# Side-chain variants of a minibinder against FlhE

The binder covers a surface of the flagellar protein FlhE made mostly of β-strands, where methionine, leucine, alanine and isoleucine lie among charged and polar side chains. All structures and binding effects here are model predictions, and experiments might show otherwise.

Target sequence: MRTLLAILLFPLLVQAAGEGMWQASSVGITLNHRGESMSSAPLSTRQPASGLMTLVAWRYQLIGPTPSGLRVRLCSQSRCVELEGQSGTTVAFSGIAAAEPLRFIWEVPGGGRLIPPLKVQRNEVIVNYR

Starting binder, 83 residues: SDEEAARAAAEVYRLFRQLARVLEEGTDADRARRLIRRIRRTLRDLARSSDSPDVADDVAWLRKYLNGLIEHSPSPIVPAILQ

Here is the predicted structure of the unmutated complex.
Amino acid sequence: MRTLLAILLFPLLVQAAGEGMWQASSVGITLNHRGESMSSAPLSTRQPASGLMTLVAWRYQLIGPTPSGLRVRLCSQSRCVELEGQSGTTVAFSGIAAAEPLRFIWEVPGGGRLIPPLKVQRNEVIVNYR
Amino acid sequence: SDEEAARAAAEVYRLFRQLARVLEEGTDADRARRLIRRIRRTLRDLARSSDSPDVADDVAWLRKYLNGLIEHSPSPIVPAILQ
Repeated sequence: MRTLLAILLFPLLVQAAGEGMWQASSVGITLNHRGESMSSAPLSTRQPASGLMTLVAWRYQLIGPTPSGLRVRLCSQSRCVELEGQSGTTVAFSGIAAAEPLRFIWEVPGGGRLIPPLKVQRNEVIVNYR
Repeated sequence: SDEEAARAAAEVYRLFRQLARVLEEGTDADRARRLIRRIRRTLRDLARSSDSPDVADDVAWLRKYLNGLIEHSPSPIVPAILQ
């Protein structure tokens, strides 16, 4: 799988006054049980980022079918946003520190084993900040 | 090809940074429109250069990102852009 945005992790220039962006992606988790929440690896920047988040673009890709009732959230340390579909944008993190990591949180309702397991191929964010 | 995709990705990144800056400045709707057209053209060319579902997904997501930047911008030039 080729990720277009991997190249965007090289912000080689001094940040413009009051505007910046960073991108992060990771291989996703495998969820084997209903009724449990599981977190992705934290998505963060290795570059200096100061200021506050404005717009966050997000997406994820699954391997296999989407389980009925799948609940996906994107969370900062203090705030979570329910996600609809497999990609979108949100301003719900406006005011969060620009460098704060974001995590995807995965849950399927019920109990017992999830058959087949939920397999997340990749999850990604683009974070704008000022 | 991988080289073409890398060049297109770098170009898209530069254009998104420039668009964000022009929207922040809020004084040049013509330049914002030109950047938007160029982003859309570059994404279209990328989609055409590959039959990979992964590239198609990347392009679709970046189109959502472009739309989000415009939709949620407080910039005073947005009404002129949205016609």

Helices 1 and 3 of the binder face the target. Every mutation is in the binder, and each variant is built from and compared with the incumbent, the best design so far. Mutations carry forward only when a variant becomes the incumbent.

## Helices 1 and 3 and the trailing loop

The first variant combines Lys64 to His, His72 to Trp and Pro74 to Gln. Lys64 hydrogen-bonds to target Ser87, His72 rests on target Leu55 and Val91, and Pro74 grazes target Arg130. With these mutations, predicted binding weakens. No reliable pose emerges, so the cause is unresolved.

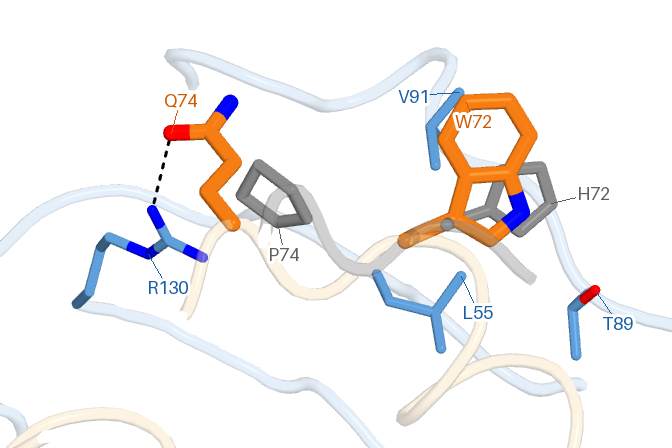
His72 to Trp and Pro74 to Gln near target Leu55, Val91 and Arg130, with old side chains gray, new ones orange and target residues blue. The close-ups each come from a single predicted structure, whose polar contacts are dashed; some don't hold up in repeat predictions, and the text doesn't count them.

Asp57 to Glu lengthens a side chain that hydrogen-bonds to target Gln61. The mutation spares predicted affinity. Glu57 keeps the bond, suggesting that either carboxylate can reach, although binder Leu69 loses contact with target Leu55.

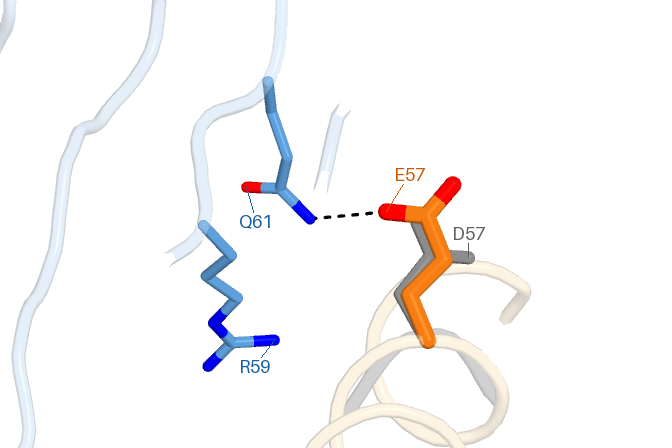
Asp57 to Glu beside target Arg59 and Gln61.

Arg17 to Trp replaces a residue lying against target Met21. With tryptophan in place, the binder is predicted to match the incumbent. The ring meets target Leu12 and Gln15 instead, perhaps an even exchange of packing.

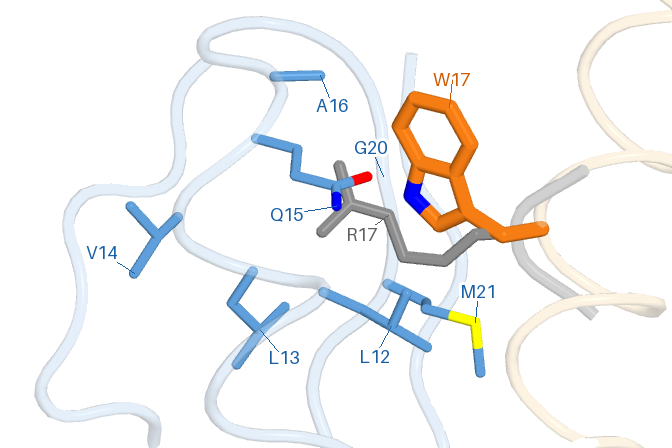
Arg17 to Trp with target Leu12, Gln15 and Met21.

Asp54 to Tyr, Lys64 to Tyr and Tyr65 to Leu come together. Asp54 touches target Met1 and Lys64 bonds to target Ser87, while Tyr65 covers target Leu55, Ala57 and Ile126 and hydrogen-bonds to target Asn128. With all three, modelled binding weakens. The pose is uncertain, but losing the ring and hydroxyl at 65 may contribute.

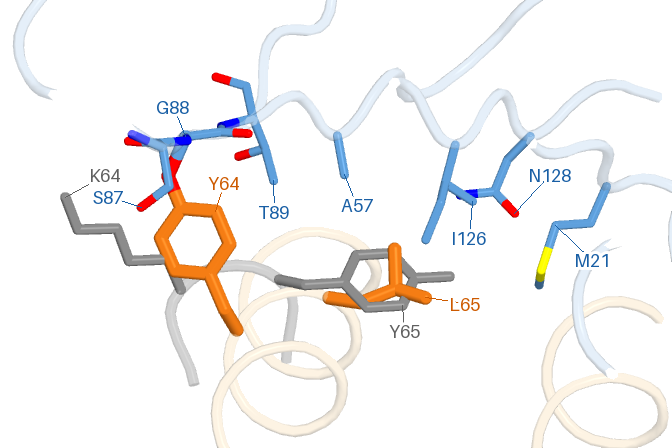
Tyr65 to Leu and Lys64 to Tyr near target Ser87, Ile126 and Asn128.

Ala9 to Gly removes a methyl group with no stable target contact. The mutation leaves computed affinity about the same. Gly9 also lacks a steady partner, consistent with a peripheral position.

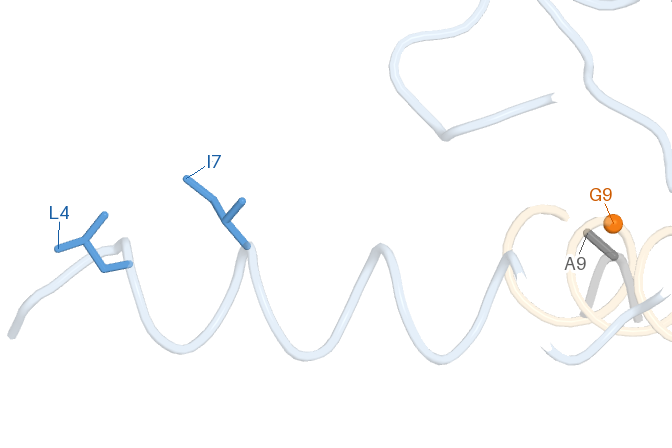
Ala9 to Gly with target Leu4 and Ile7.

Ala5 to Leu, Asp54 to Phe and Tyr65 to Glu alter, respectively, a residue without a steady partner, the contact with target Met1 and the ring over target Leu55, Ala57 and Ile126. This binder is predicted to fall far below the incumbent. It has no dependable pose; a carboxylate on that nonpolar patch is one plausible cost.

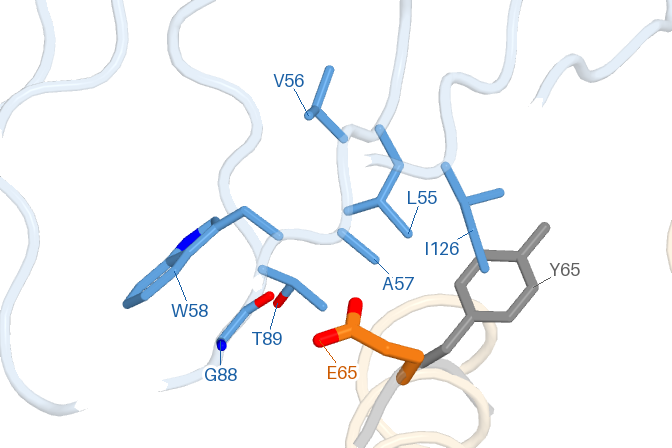
Tyr65 to Glu, overlaid on the earlier pose, with target Leu55, Ala57 and Ile126.

The next variant carries Arg17 to Ile, Ala20 to Arg and Tyr65 to Gln. Arg17 touches target Met21, Ala20 brushes target Glu19 and Asn128, and Tyr65 covers the nonpolar patch. With this set, predicted binding weakens sharply. The binder cannot be placed reliably, and the missing ring is again a suspect, though not an isolated one.

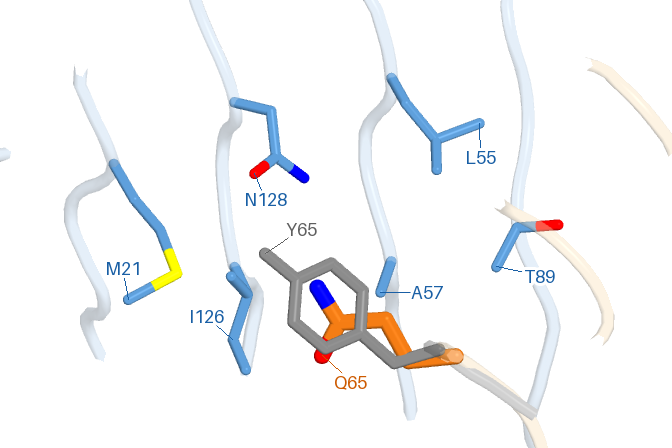
Tyr65 to Gln among target Leu55, Ala57, Ile126 and Asn128.

Ala9 to Ile and Arg21 to Lys, at sites without steady contacts, accompany Trp61 to Val. Trp61 spans target Ala57 to Arg59 and Glu124 to Ile126, hydrogen-bonding to the backbone of target Trp58. The mutations compromise predicted affinity. No clear pose results, and valine may be too small to span both strands.

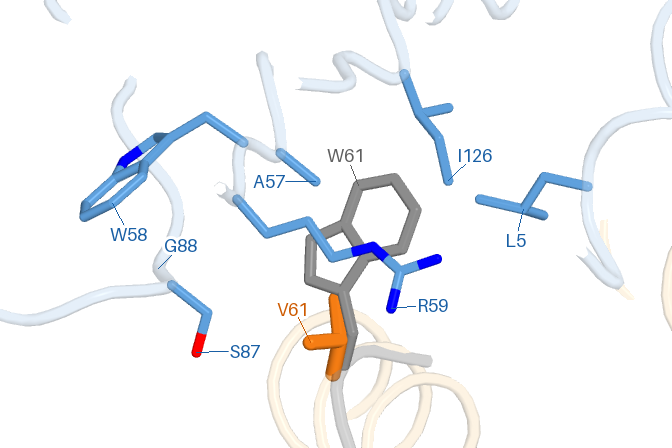
Trp61 to Val, overlaid on the earlier pose, with target Ala57, Trp58, Arg59 and Ile126.

Leu69 to Pro changes a helix 3 residue resting on target Leu55. With proline in place, the binder is expected to underperform the incumbent. Its placement is uncertain, but proline lacks a backbone amide hydrogen and probably disturbs the helix.

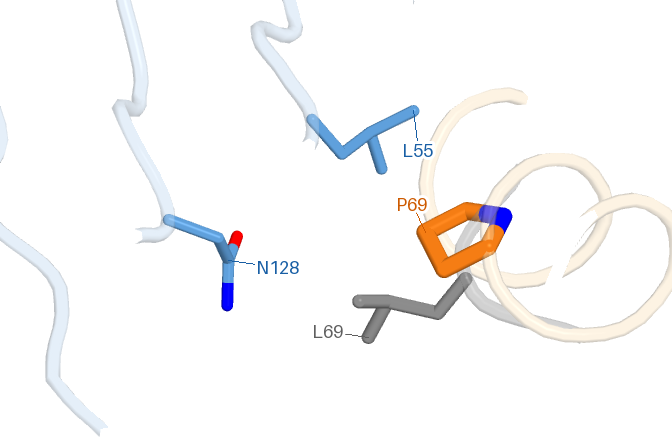
Leu69 to Pro, overlaid on the earlier pose, with target Leu55 and Asn128.

## Helix 1 near target Arg130

Glu24 to Arg reverses the charge of a residue salt-bridged to target Arg130. With this mutation, predicted binding improves greatly, and the variant becomes the incumbent. In a shifted pose, Arg24 hydrogen-bonds to the backbones of target Ala17, Gly18 and Ser50 and lies against target Ala17, Tyr129 and Arg130. Binder Phe16, Arg17 and Ala20 gain contacts with target Met21, Glu19 and Gly20, respectively. Arginine's reach and hydrogen-bond donors, together with this added packing, apparently outweigh the lost salt bridge.

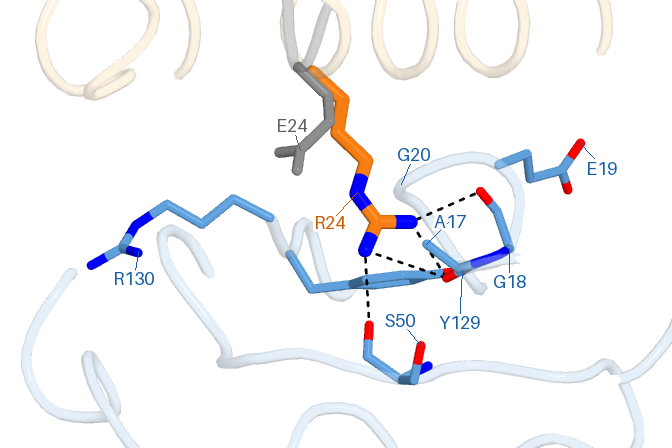
Glu24 to Arg with target Ala17, Gly18, Ser50 and Arg130, the old binder overlaid on the new pose.

## The central strands and their margins

Trp61 to Phe shrinks the ring that spans the strands and bonds to the backbone of target Trp58. The mutation boosts predicted affinity, giving a new incumbent. Phe61 still contacts target Ala57, Trp58, Arg59 and Ile126 but loses the hydrogen bond, and binder Arg17 loses a salt bridge to target Glu19. The smaller ring may fit more easily, though the contacts alone do not explain the gain.

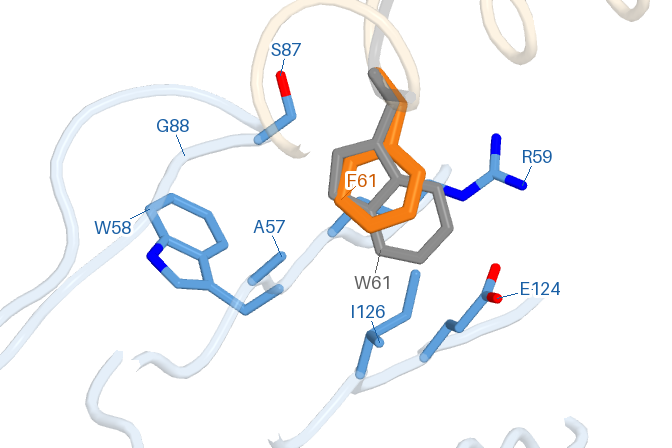
Trp61 to Phe against target Ala57, Trp58, Arg59 and Ile126.

Arg17 to Val, Arg33 to Ile and Lys64 to Ile follow. Arg17 touches target Met21, Arg33 in helix 2 has no steady partner, and Lys64 bonds to target Ser87. With these in place, the modelled binder roughly matches the incumbent. The pose shifts, setting Val17 against target Val14, Ala16 and Glu19 to Met21, and Ile64 against target Gly88. Lost hydrogen bonds to target Ser87 and Glu124 may offset the new packing.

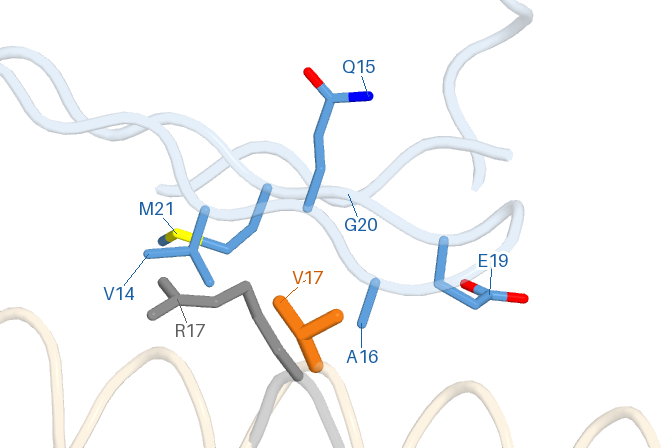
Arg17 to Val with target Val14, Glu19 and Met21, the old binder overlaid on the new pose.

Gly68 to Leu adds a side chain where helix 3 skims target Leu55 and Thr89. With leucine, computed binding weakens severely. Leu68 presses on target Thr89, and binder Lys64 loses its bond to target Ser87. The added bulk probably keeps the helix from seating closely.

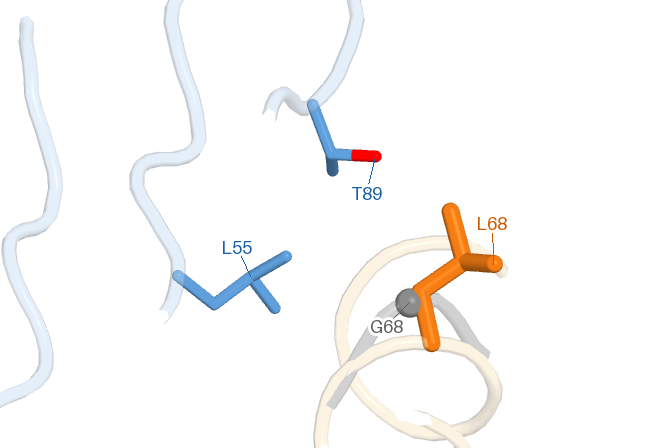
Gly68 to Leu beside target Leu55 and Thr89.

Lys64 to Ile, Tyr65 to Gln and Leu69 to Met alter the bond to target Ser87, the ring on the nonpolar patch and a contact with target Leu55 and Asn128. Together they compromise predicted affinity. Ile64 meets target Gly88, and Met69 meets target Met21. Gln65 still touches target Ile126 and bonds to target Asn128 but leaves target Leu55 and Ala57, suggesting that the bond cannot replace broad packing.

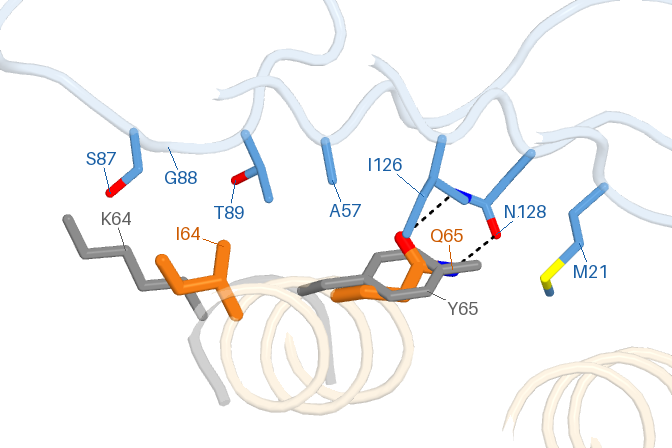
Tyr65 to Gln and Lys64 to Ile near target Gly88, Ile126 and Asn128.

Tyr65 to Lys changes only the residue covering target Leu55, Ala57, Ile126 and Asn128. With lysine in place, the binder is predicted to trail the incumbent by a wide margin. No trustworthy pose remains. A flexible, charged chain is presumably a poor substitute for a ring on this largely nonpolar surface.

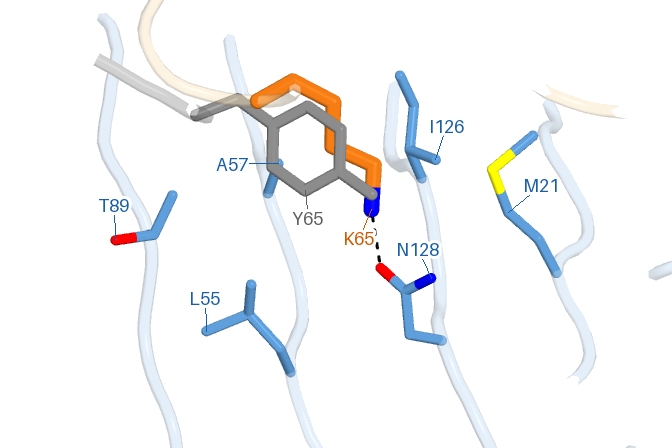
Tyr65 to Lys among target Leu55, Ala57, Ile126 and Asn128.

## Target Met21 and the neighboring strands

Phe16 to Ala, Arg17 to Val and Lys64 to Ile replace two residues lying on target Met21 and one bonded to target Ser87. With this combination, predicted binding improves, and the variant becomes the incumbent. Ala16 only grazes target Asn128, Val17 covers target Glu19 to Met21, and Ile64 rests on target Gly88. Binder Tyr13 trades its bond to target Glu124 for contact with target Met21, while binder Arg21 and Arg24 reach target Glu19. Val17 and Ile64 were neutral alongside Ile33, so trimming Phe16 may help them fit, but none of these mutations is tested alone.

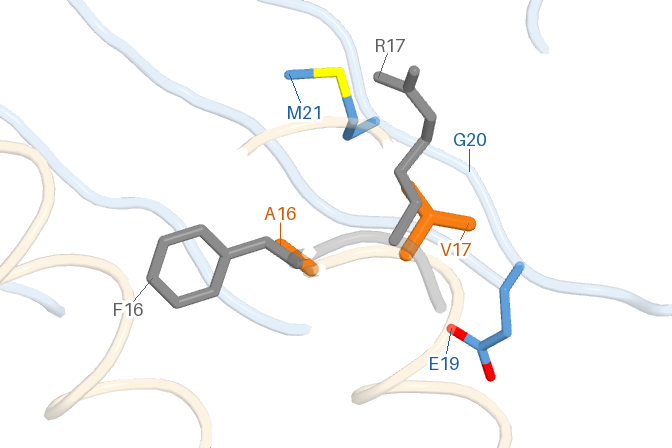
Arg17 to Val and Phe16 to Ala with target Glu19, Gly20 and Met21, the old binder overlaid on the new pose.

Another variant joins Tyr13 to Ile, Ala20 to Tyr and Phe61 to Arg. Tyr13 contacts target Met21, Gln23 and Ile126, Ala20 brushes target Glu19 and Asn128, and Phe61 spans the central strands. The mutations severely compromise computed affinity. No pose is well defined, though a positive charge at 61, beside target Arg59, could be unfavorable.

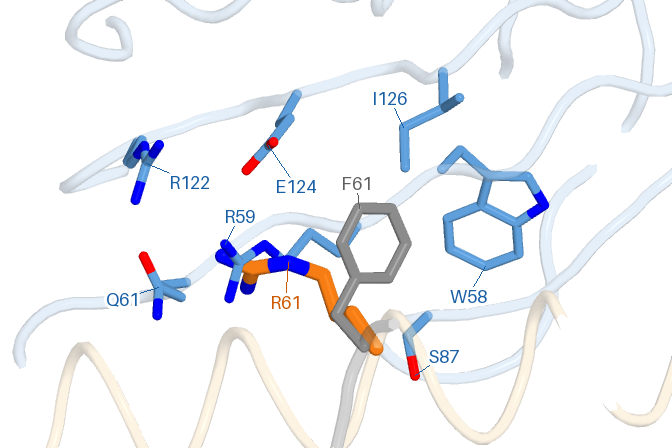
Phe61 to Arg, overlaid on the earlier pose, with target Arg59, Glu124 and Ile126.

Val17 to Leu, Phe61 to Leu and Leu62 to Ala change the packing on target Glu19 to Met21, the ring across the strands and a glancing contact with target Ile126. This binder is predicted to underperform the incumbent greatly. The pose shifts: Leu17 meets target Pro11, Leu61 meets target Gln23, Glu124 and Ile126, and Ala62 skims target Leu5 and Leu9. Helix 1 moves toward the target's N-terminal segment, and losing its hold around target Met21 probably contributes.

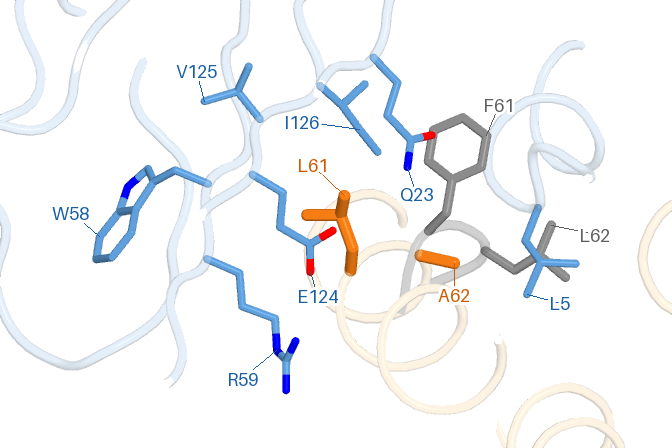
Phe61 to Leu and Leu62 to Ala with target Leu5, Gln23, Glu124 and Ile126, the old binder overlaid on the new pose.

## The whole interface

The best design carries Phe16 to Ala, Arg17 to Val, Glu24 to Arg, Trp61 to Phe and Lys64 to Ile. It is predicted to bind far better than the starting binder, with a confidently modelled interface.

Final binder: SDEEAARAAAEVYRLAVQLARVLREGTDADRARRLIRRIRRTLRDLARSSDSPDVADDVAFLRIYLNGLIEHSPSPIVPAILQ

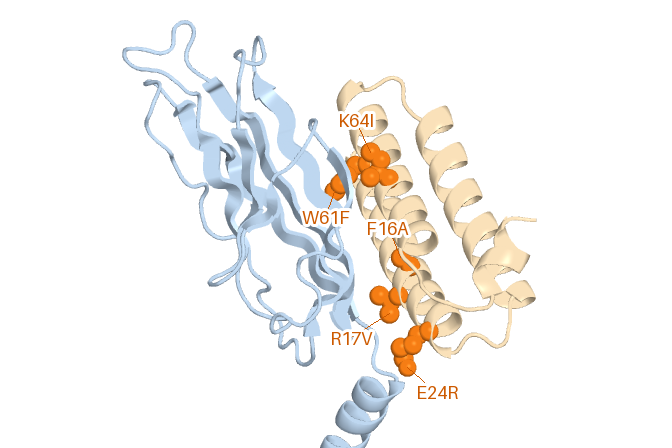
The final complex, with FlhE pale blue, the binder pale orange and side chains that differ from the start as orange spheres.

The predictions favor two aromatic anchors on binder helix 3: phenylalanine at 61, across target Ala57 to Arg59 and Ile126, and tyrosine at 65, covering target Leu55 and bonding to target Asn128. Around them, binder Leu69 and His72 contact target Leu55, and binder Asp58 pairs with target Arg59 and Arg122. Either acidic residue serves at binder position 57.

On helix 1, they favor arginine at 24, which ends up salt-bridged to target Glu19 despite the like charge of nearby target Arg130. Binder Ala16, Val17 and Ile64 are favored as a set, with Tyr13 and Val17 covering target Met21. The predictions disfavor bulk at binder position 68, proline at 69 and lysine at 65. Every variant lacking a ring at 61 or 65 is predicted to bind more weakly, although most also carry other mutations.